# Fitting a minibinder to an archaeal nucleotidyl transferase domain

The binder covers a target surface made of an acidic patch, a helix with exposed nonpolar side chains, and a loop with accessible backbone groups. This surface belongs to a polymerase nucleotidyl transferase domain-containing protein from Archaea.

Target sequence: MDRITDRDVKEWINRFLAVISDKYSAEKVLLFGSRARGDYLINSDVDMIIVSKKFEGINWLKRLRDVSVEWEGLVLLEAICYTPEEFEEKKKEIGIVSEAVKEGIELIARGKRCIPANKQM

The binder has 68 residues and meets the target with two helices and their connecting loop.

Starting sequence: SRKRREEIARILAAIARPLYATLPDRMAKIRRRYADAPDADEITDEEVKEYVLSMFDRNLPNYEKYLQ

Structure prediction before any mutation:
């Protein structure tokens, strides 16, 4: 009764994506980390990169704080919030963004929510 | 019922202690992920701490809703 399931996490992600798409007009959301790789534990964090023009002029902590209040899941959300320009710059560097582009799952692409494969999320 | 509310309270207490114990690790993870941000120096450790604590504080009520 108190055990988290993969279905629970998928529902929390889908509800979050609806809010992020609506409130932030997010043009891209990438799931990355263990849940994208498939080597996660049921209580693993959900790691996301969120890309939105609405983050322009807002410091990184306020962005993180603002999106995190919308998360209702029992596992924790670890978000990284970029403007499109910041994201494109970070893609060119070796690091967390280039790894997420390589191994991640697009949950929103070109402003539209995507249907992920059942074995991932 | 009174028995169910007491059980939920025990479960929440058992979740809270280990959750808050992760505070230093979660602060460090956030710093690593934003180390290259152009405004990285504008944010204090106290502000990061307050954010992580707020994340924990939201998690417990979500757990309570789930258990009911």

All structures and binding effects described here come from computation rather than measurement. Each variant is built on and compared with the working design, the best so far, which is initially the starting sequence.

## The two helices and their footholds

Variant R31I+Y34M is predicted to be strongly affinity-lowering. In the binder's first helix, R31 only grazes target W60, while Y34 rests against target W60 and I80 and hydrogen-bonds to the backbone of A79 and C81. Methionine has no hydroxyl for those bonds, but the variant cannot be placed reliably on the target, so the cause is uncertain.

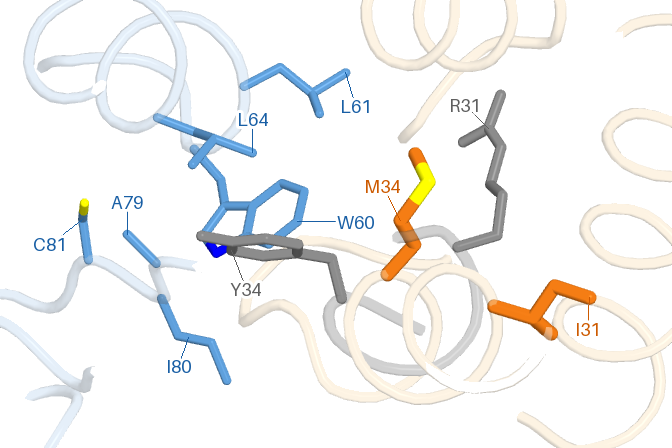
R31I+Y34M near target W60, A79, I80 and C81, with old side chains in gray, new ones in orange and target residues in blue. Only one of the repeated predictions is pictured each time, with dashes for its possible hydrogen bonds; the description keeps to bonds found in a majority of the models.

As for R26H+A37L, the modelled binder ends up binding about as well as before. In the first helix, H26 trades salt bridges with target D45 and E78 for a hydrogen bond to E78. In the loop, L37 reaches beyond target W60 to Y82 and E86. Loss and gain may cancel, and neither edit is kept.

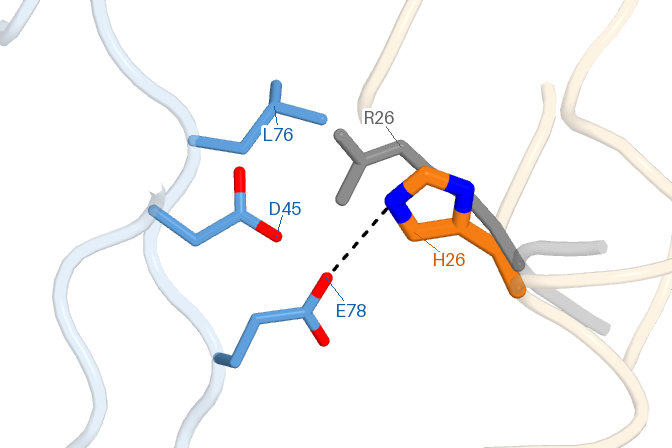
R26H beside target D45, L76 and E78.

F56M+N62S is evaluated for its effect on binding, and the computed call is strongly unfavorable. Both edits lie in the second helix. M56 loses phenylalanine's contact with target L76, and S62 touches target L74 instead of bonding to the backbone of E72. Binder N59 also loses its bond to the target L74 backbone, suggesting a looser hold on this loop.

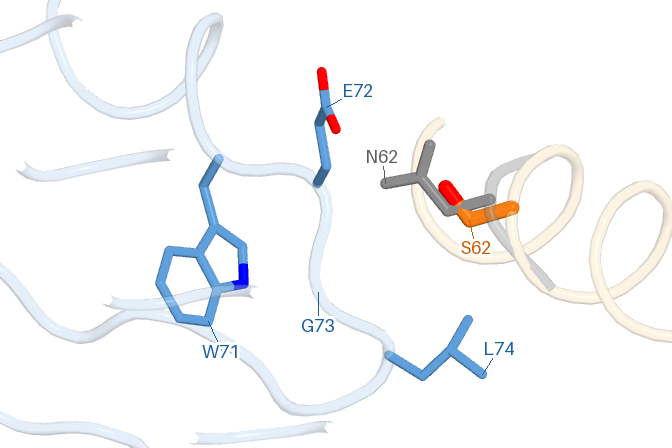
N62S beside target W71, E72, G73 and L74.

It seems from the prediction that Y34W+Y51L is unfavorable to binding. Binder W34 still lies against target W60 and I80 but forms neither of tyrosine's backbone bonds. In the second helix, L51 keeps target L61, L64 and R65 but loses S68. The missing hydrogen bonds may matter, although the two edits cannot be separated.

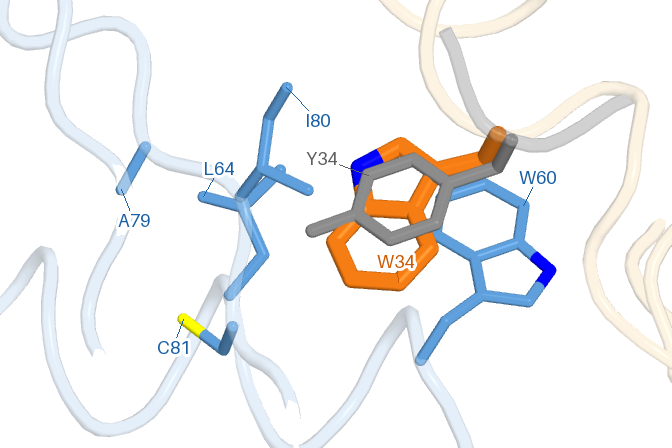
Y34W among target W60, A79, I80 and C81.

## The acidic patch and the surface around target W60

The K29Y+E47W variant's predicted engagement with the target fades sharply. Binder K29, in the first helix, forms salt bridges with target D45 and D47, which neutral tyrosine cannot do. Binder E47, in the second, only brushes target L61 and R65. No dependable bound structure emerges, so blaming the lost positive charge is an inference.

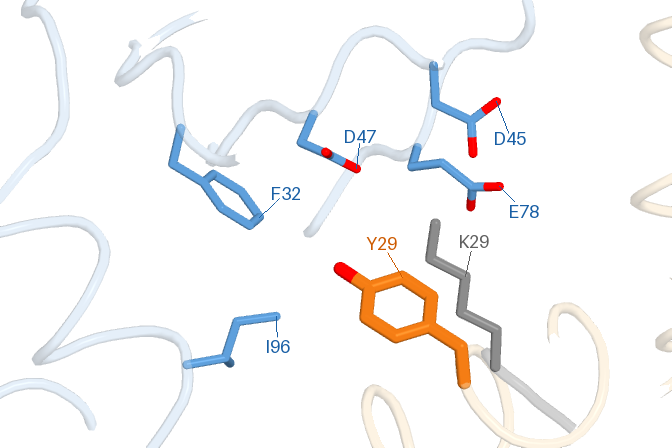
K29Y near target D45, D47 and E78.

Variant K29R+Y34D is computed to be strongly affinity-lowering. Binder position 29 keeps its charge, while position 34 exchanges a ring lying against target W60 and I80 for a carboxylate. Burying a charge there could be costly, but the variant's placement is too uncertain to confirm this.

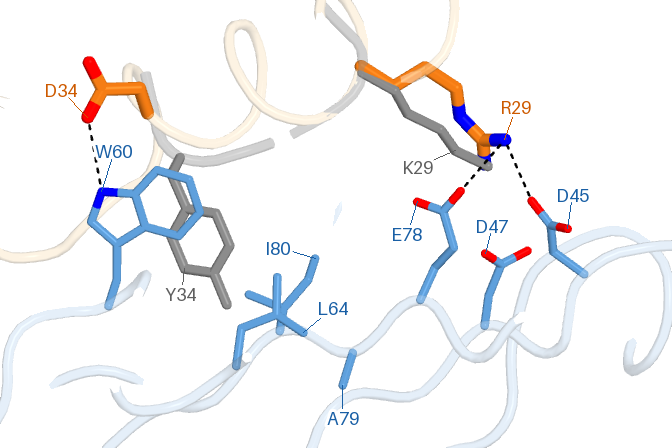
K29R+Y34D near target D45, D47, W60 and I80.

As for L19R+I30T, the binder is predicted to end up binding far worse. In the first helix, R19 gains a salt bridge with target D45, where leucine only skims L76. T30 keeps target W60 but loses L64. Elsewhere, binder D36 loses its salt bridge with target K90, and binder N59 its bond to target L74. These scattered losses may outweigh the new charge pair.

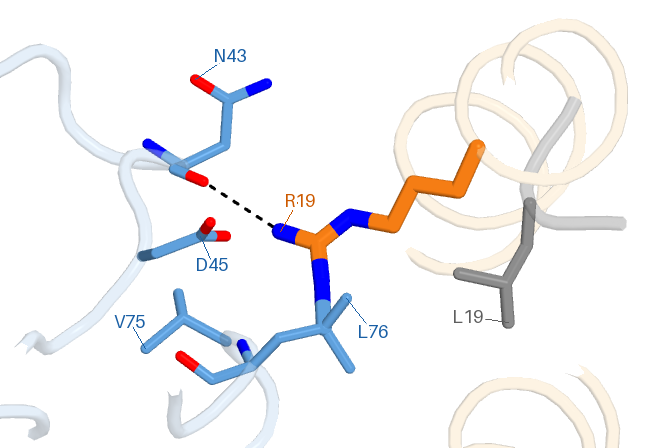
L19R beside target N43, D45, V75 and L76.

When Y34N+A37R is evaluated, the predicted effect on binding is favorable. Binder N34 retains only target W60, giving up I80 and the backbone bonds. Binder R37 keeps alanine's contact with target W60, reaches Y82, bonds to the C81 backbone and forms a salt bridge with E86. Arginine plausibly takes over part of tyrosine's role and adds a charge pair, despite the like charge of nearby target R63. Both edits enter the working design.

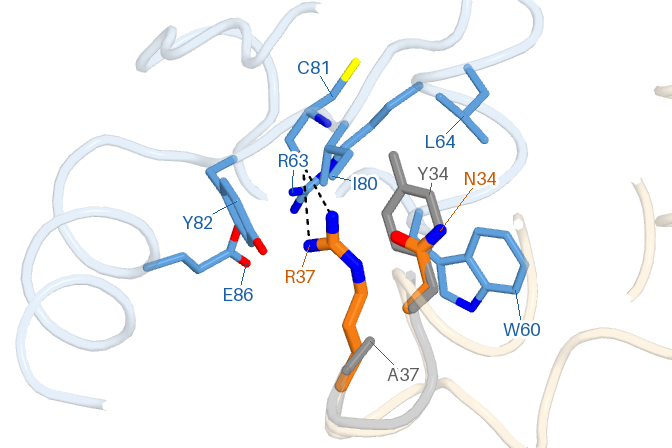
Y34N+A37R among target W60, R63, C81, Y82 and E86.

It seems that L19E+K29G, placed in the working design, is strongly unfavorable to modelled binding. Neither new residue holds a lasting contact, and the salt bridges from binder position 29 to target D45 and D47 vanish. Making the binder more negative near an acidic patch probably hurts, and glycine may also destabilize the helix.

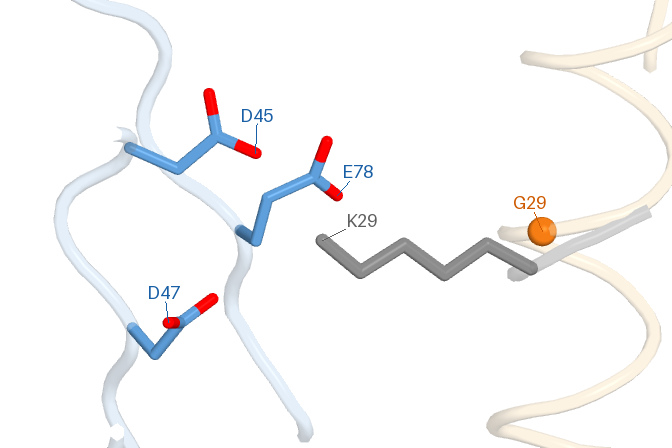
K29G opposite target D45, D47 and E78.

## The second helix and its partners across the interface

The N59Q+Y63H variant's engagement is expected to remain steady. In the second helix, the longer Q59 shifts its backbone hydrogen bond from target L74 to G73. Binder H63 stays against target L74 and bonds to its backbone. The loop appears to be held differently but comparably, and the working design is unchanged.

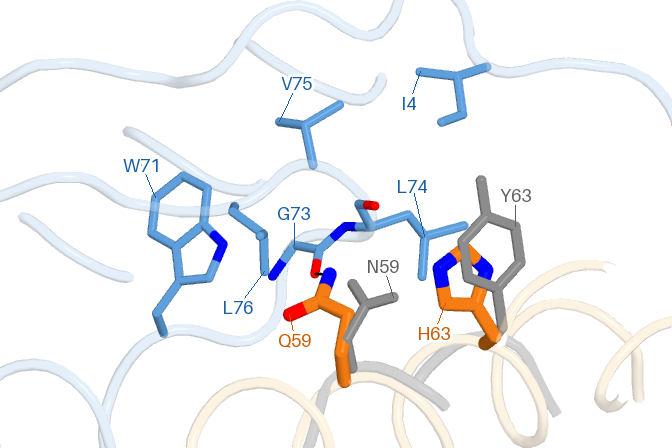
N59Q+Y63H along target G73, L74 and L76.

Variant I43H+Y51L is predicted to be affinity-preserving. In the binder's loop, H43 keeps contact with target N59, W60 and L61 and adds a hydrogen bond to that asparagine. The smaller binder L51 retains target L64 and R65 but loses L61 and S68. The changes may offset each other, and neither is carried forward.

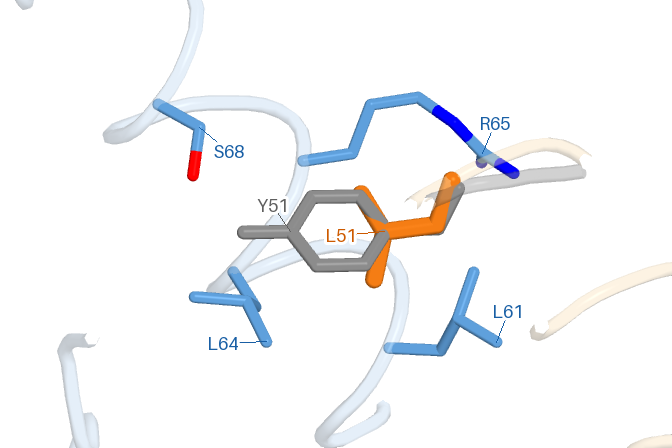
Y51L facing target L61, L64, R65 and S68.

As for R33A+N62D, the modelled binder ends up binding worse. In the first helix, R33 lies across target F32, I80 and I96 and pairs with D47, whereas alanine reaches only I80. Binder D62 loses asparagine's bond to the target E72 backbone, perhaps because the two acidic side chains repel. Either loss could account for the result.

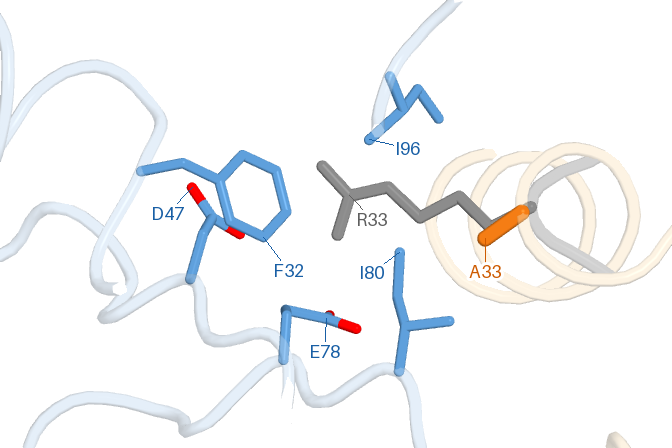
R33A among target F32, D47, I80 and I96.

Y51F+Y63H is evaluated for its effect on binding, and the computed call is favorable. Binder F51 keeps target L61, L64, R65 and S68. Removing the hydroxyl probably costs little, since in the working design it no longer bonds to target S68. Binder H63 adds a bond to the target L74 backbone, and binder K29 and R33 gain salt bridges with target E78. Neither edit is tested alone, so they share the credit, and both join the working design.

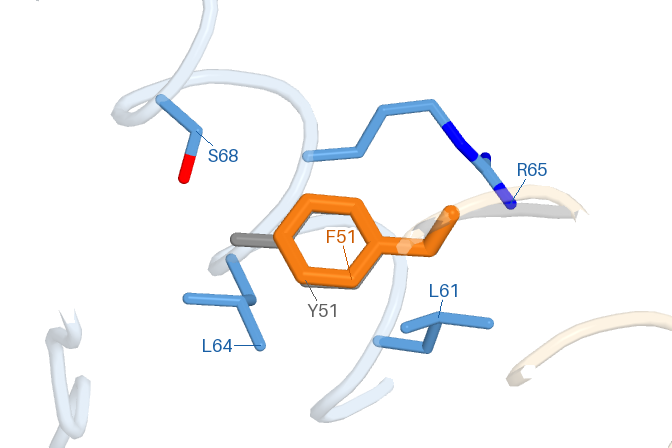
Y51F facing target L61, L64, R65 and S68.

## The binder's connecting loop

The I30A+I43V variant's predicted engagement remains steady. Binder A30 still touches target W60, and V43 keeps target W60 and L61 while losing target N59. New contacts from binder A40 and V48 to target W60 may compensate for losses elsewhere, including the bond from binder R37 to target C81. The edits are not retained.

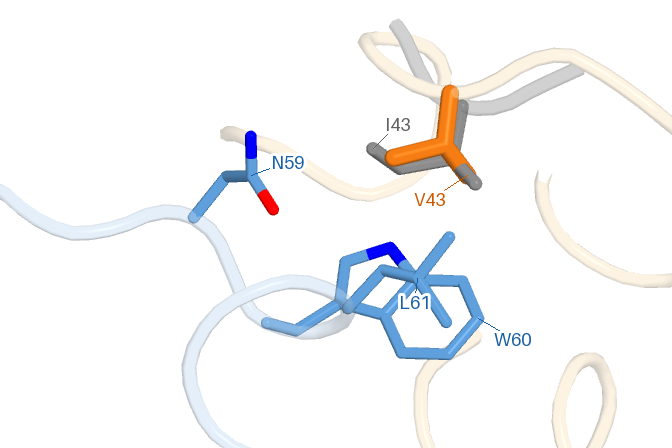
I43V beside target N59, W60 and L61.

Variant I43V+S54D is computed to be affinity-preserving. Binder V43 again keeps target W60 and L61, and position 54 in the second helix makes no persistent contact as either serine or aspartate. Valine appears to supply enough nonpolar surface, but the working design stays as it is.

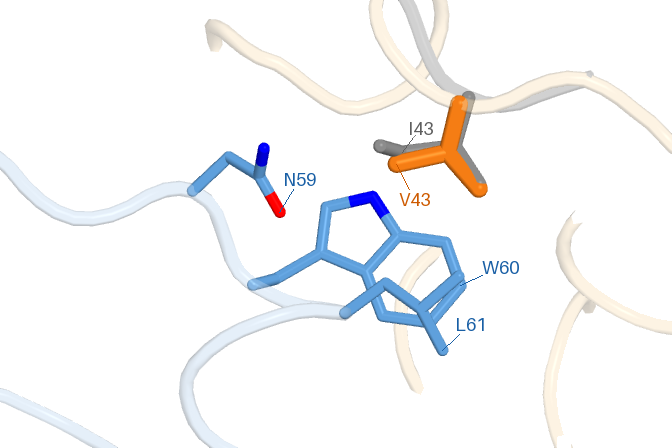
I43V with target residues N59, W60 and L61.

## The acidic patch and the target's L74 loop

As for R26S+H63Y, the binder is expected to end up binding worse. The short S26 loses arginine's salt bridges with target D45 and E78 and its contact with L76. Binder Y63 touches target M1 and L74 but lacks histidine's backbone bond. Both sites lose polar contacts, so both may contribute.

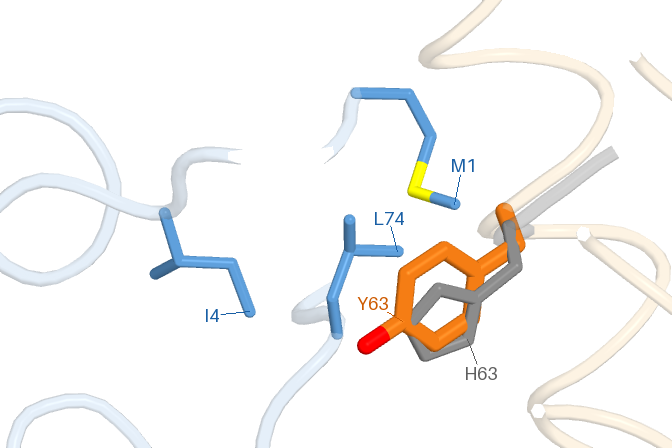
H63Y near target M1, I4 and L74.

When K29Y+H63F is evaluated, the predicted effect on binding is strongly unfavorable. Binder Y29 still touches target E78 but forms no salt bridge with it or D45. Binder F63 lies against target L74 with no side-chain group to bond to its backbone. The result fits a need for positive charge at position 29, without isolating it.

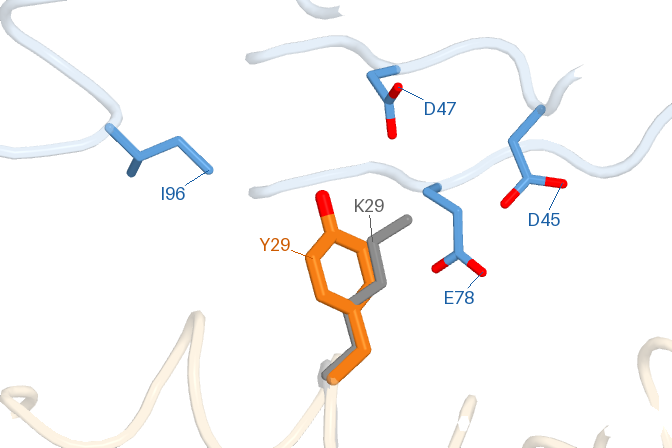
K29Y near target D45, D47, E78 and I96.

It seems from the prediction that R26T+H63L is unfavorable to binding. Binder T26 only grazes target E78 and loses the salt bridges to it and D45. Binder L63 keeps contact with target L74 but drops the backbone bond. Added nonpolar contacts from binder I30 and V48 apparently do not make up the difference.

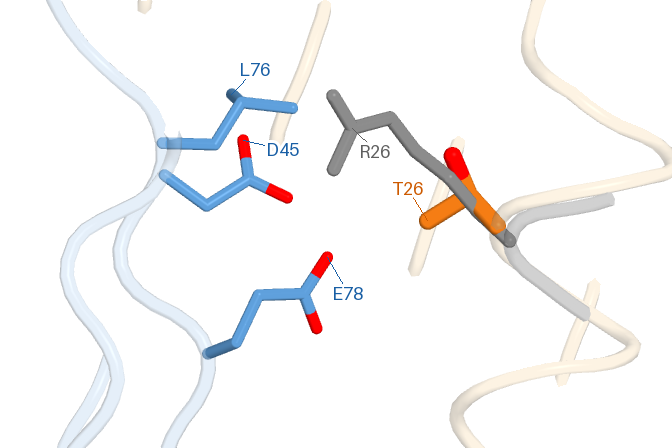
R26T beside target D45, L76 and E78.

## What the interface asks of a binder

The best design overall is Y34N+A37R+Y51F+Y63H. It is predicted to bind better than the starting design, and its interface is modelled with confidence.

Final sequence: SRKRREEIARILAAIARPLYATLPDRMAKIRRRNADRPDADEITDEEVKEFVLSMFDRNLPNHEKYLQ

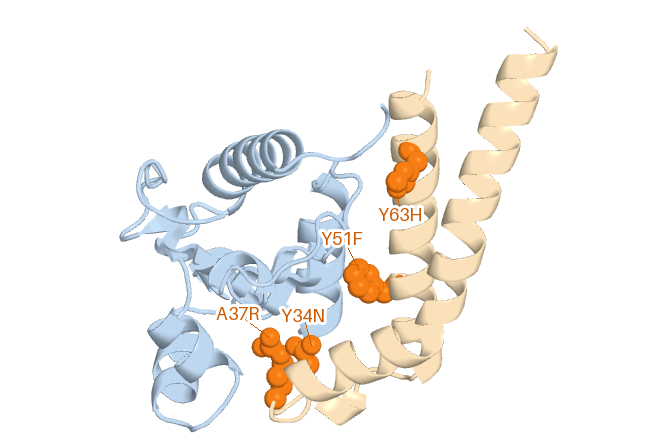
The final complex, with the target in pale blue, the binder in pale orange and side chains that differ from the start as orange spheres.

Because every variant carries paired edits, preferences at single positions are inferences. The predictions favor long, positive side chains at binder positions 26, 29 and 33, facing target D45, D47 and E78. They also favor binder R37 together with N34, an arrangement that covers target W60 and reaches C81, Y82 and E86.

Along the second helix, they favor binder F51 against target L61, L64, R65 and S68, paired with H63 at the target L74 backbone. Binder N59 and N62 supply further backbone bonds to that loop, while M55 and F56 cover target L76. Binder positions 43 and 54 appear more permissive.

The predictions argue against removing the charge at binder position 29, putting small residues at 26 or 33, and replacing Y34 with nothing to take over its backbone bonding. They also disfavor giving up hydrogen bonds to the target's L74 loop, even where nonpolar contact remains.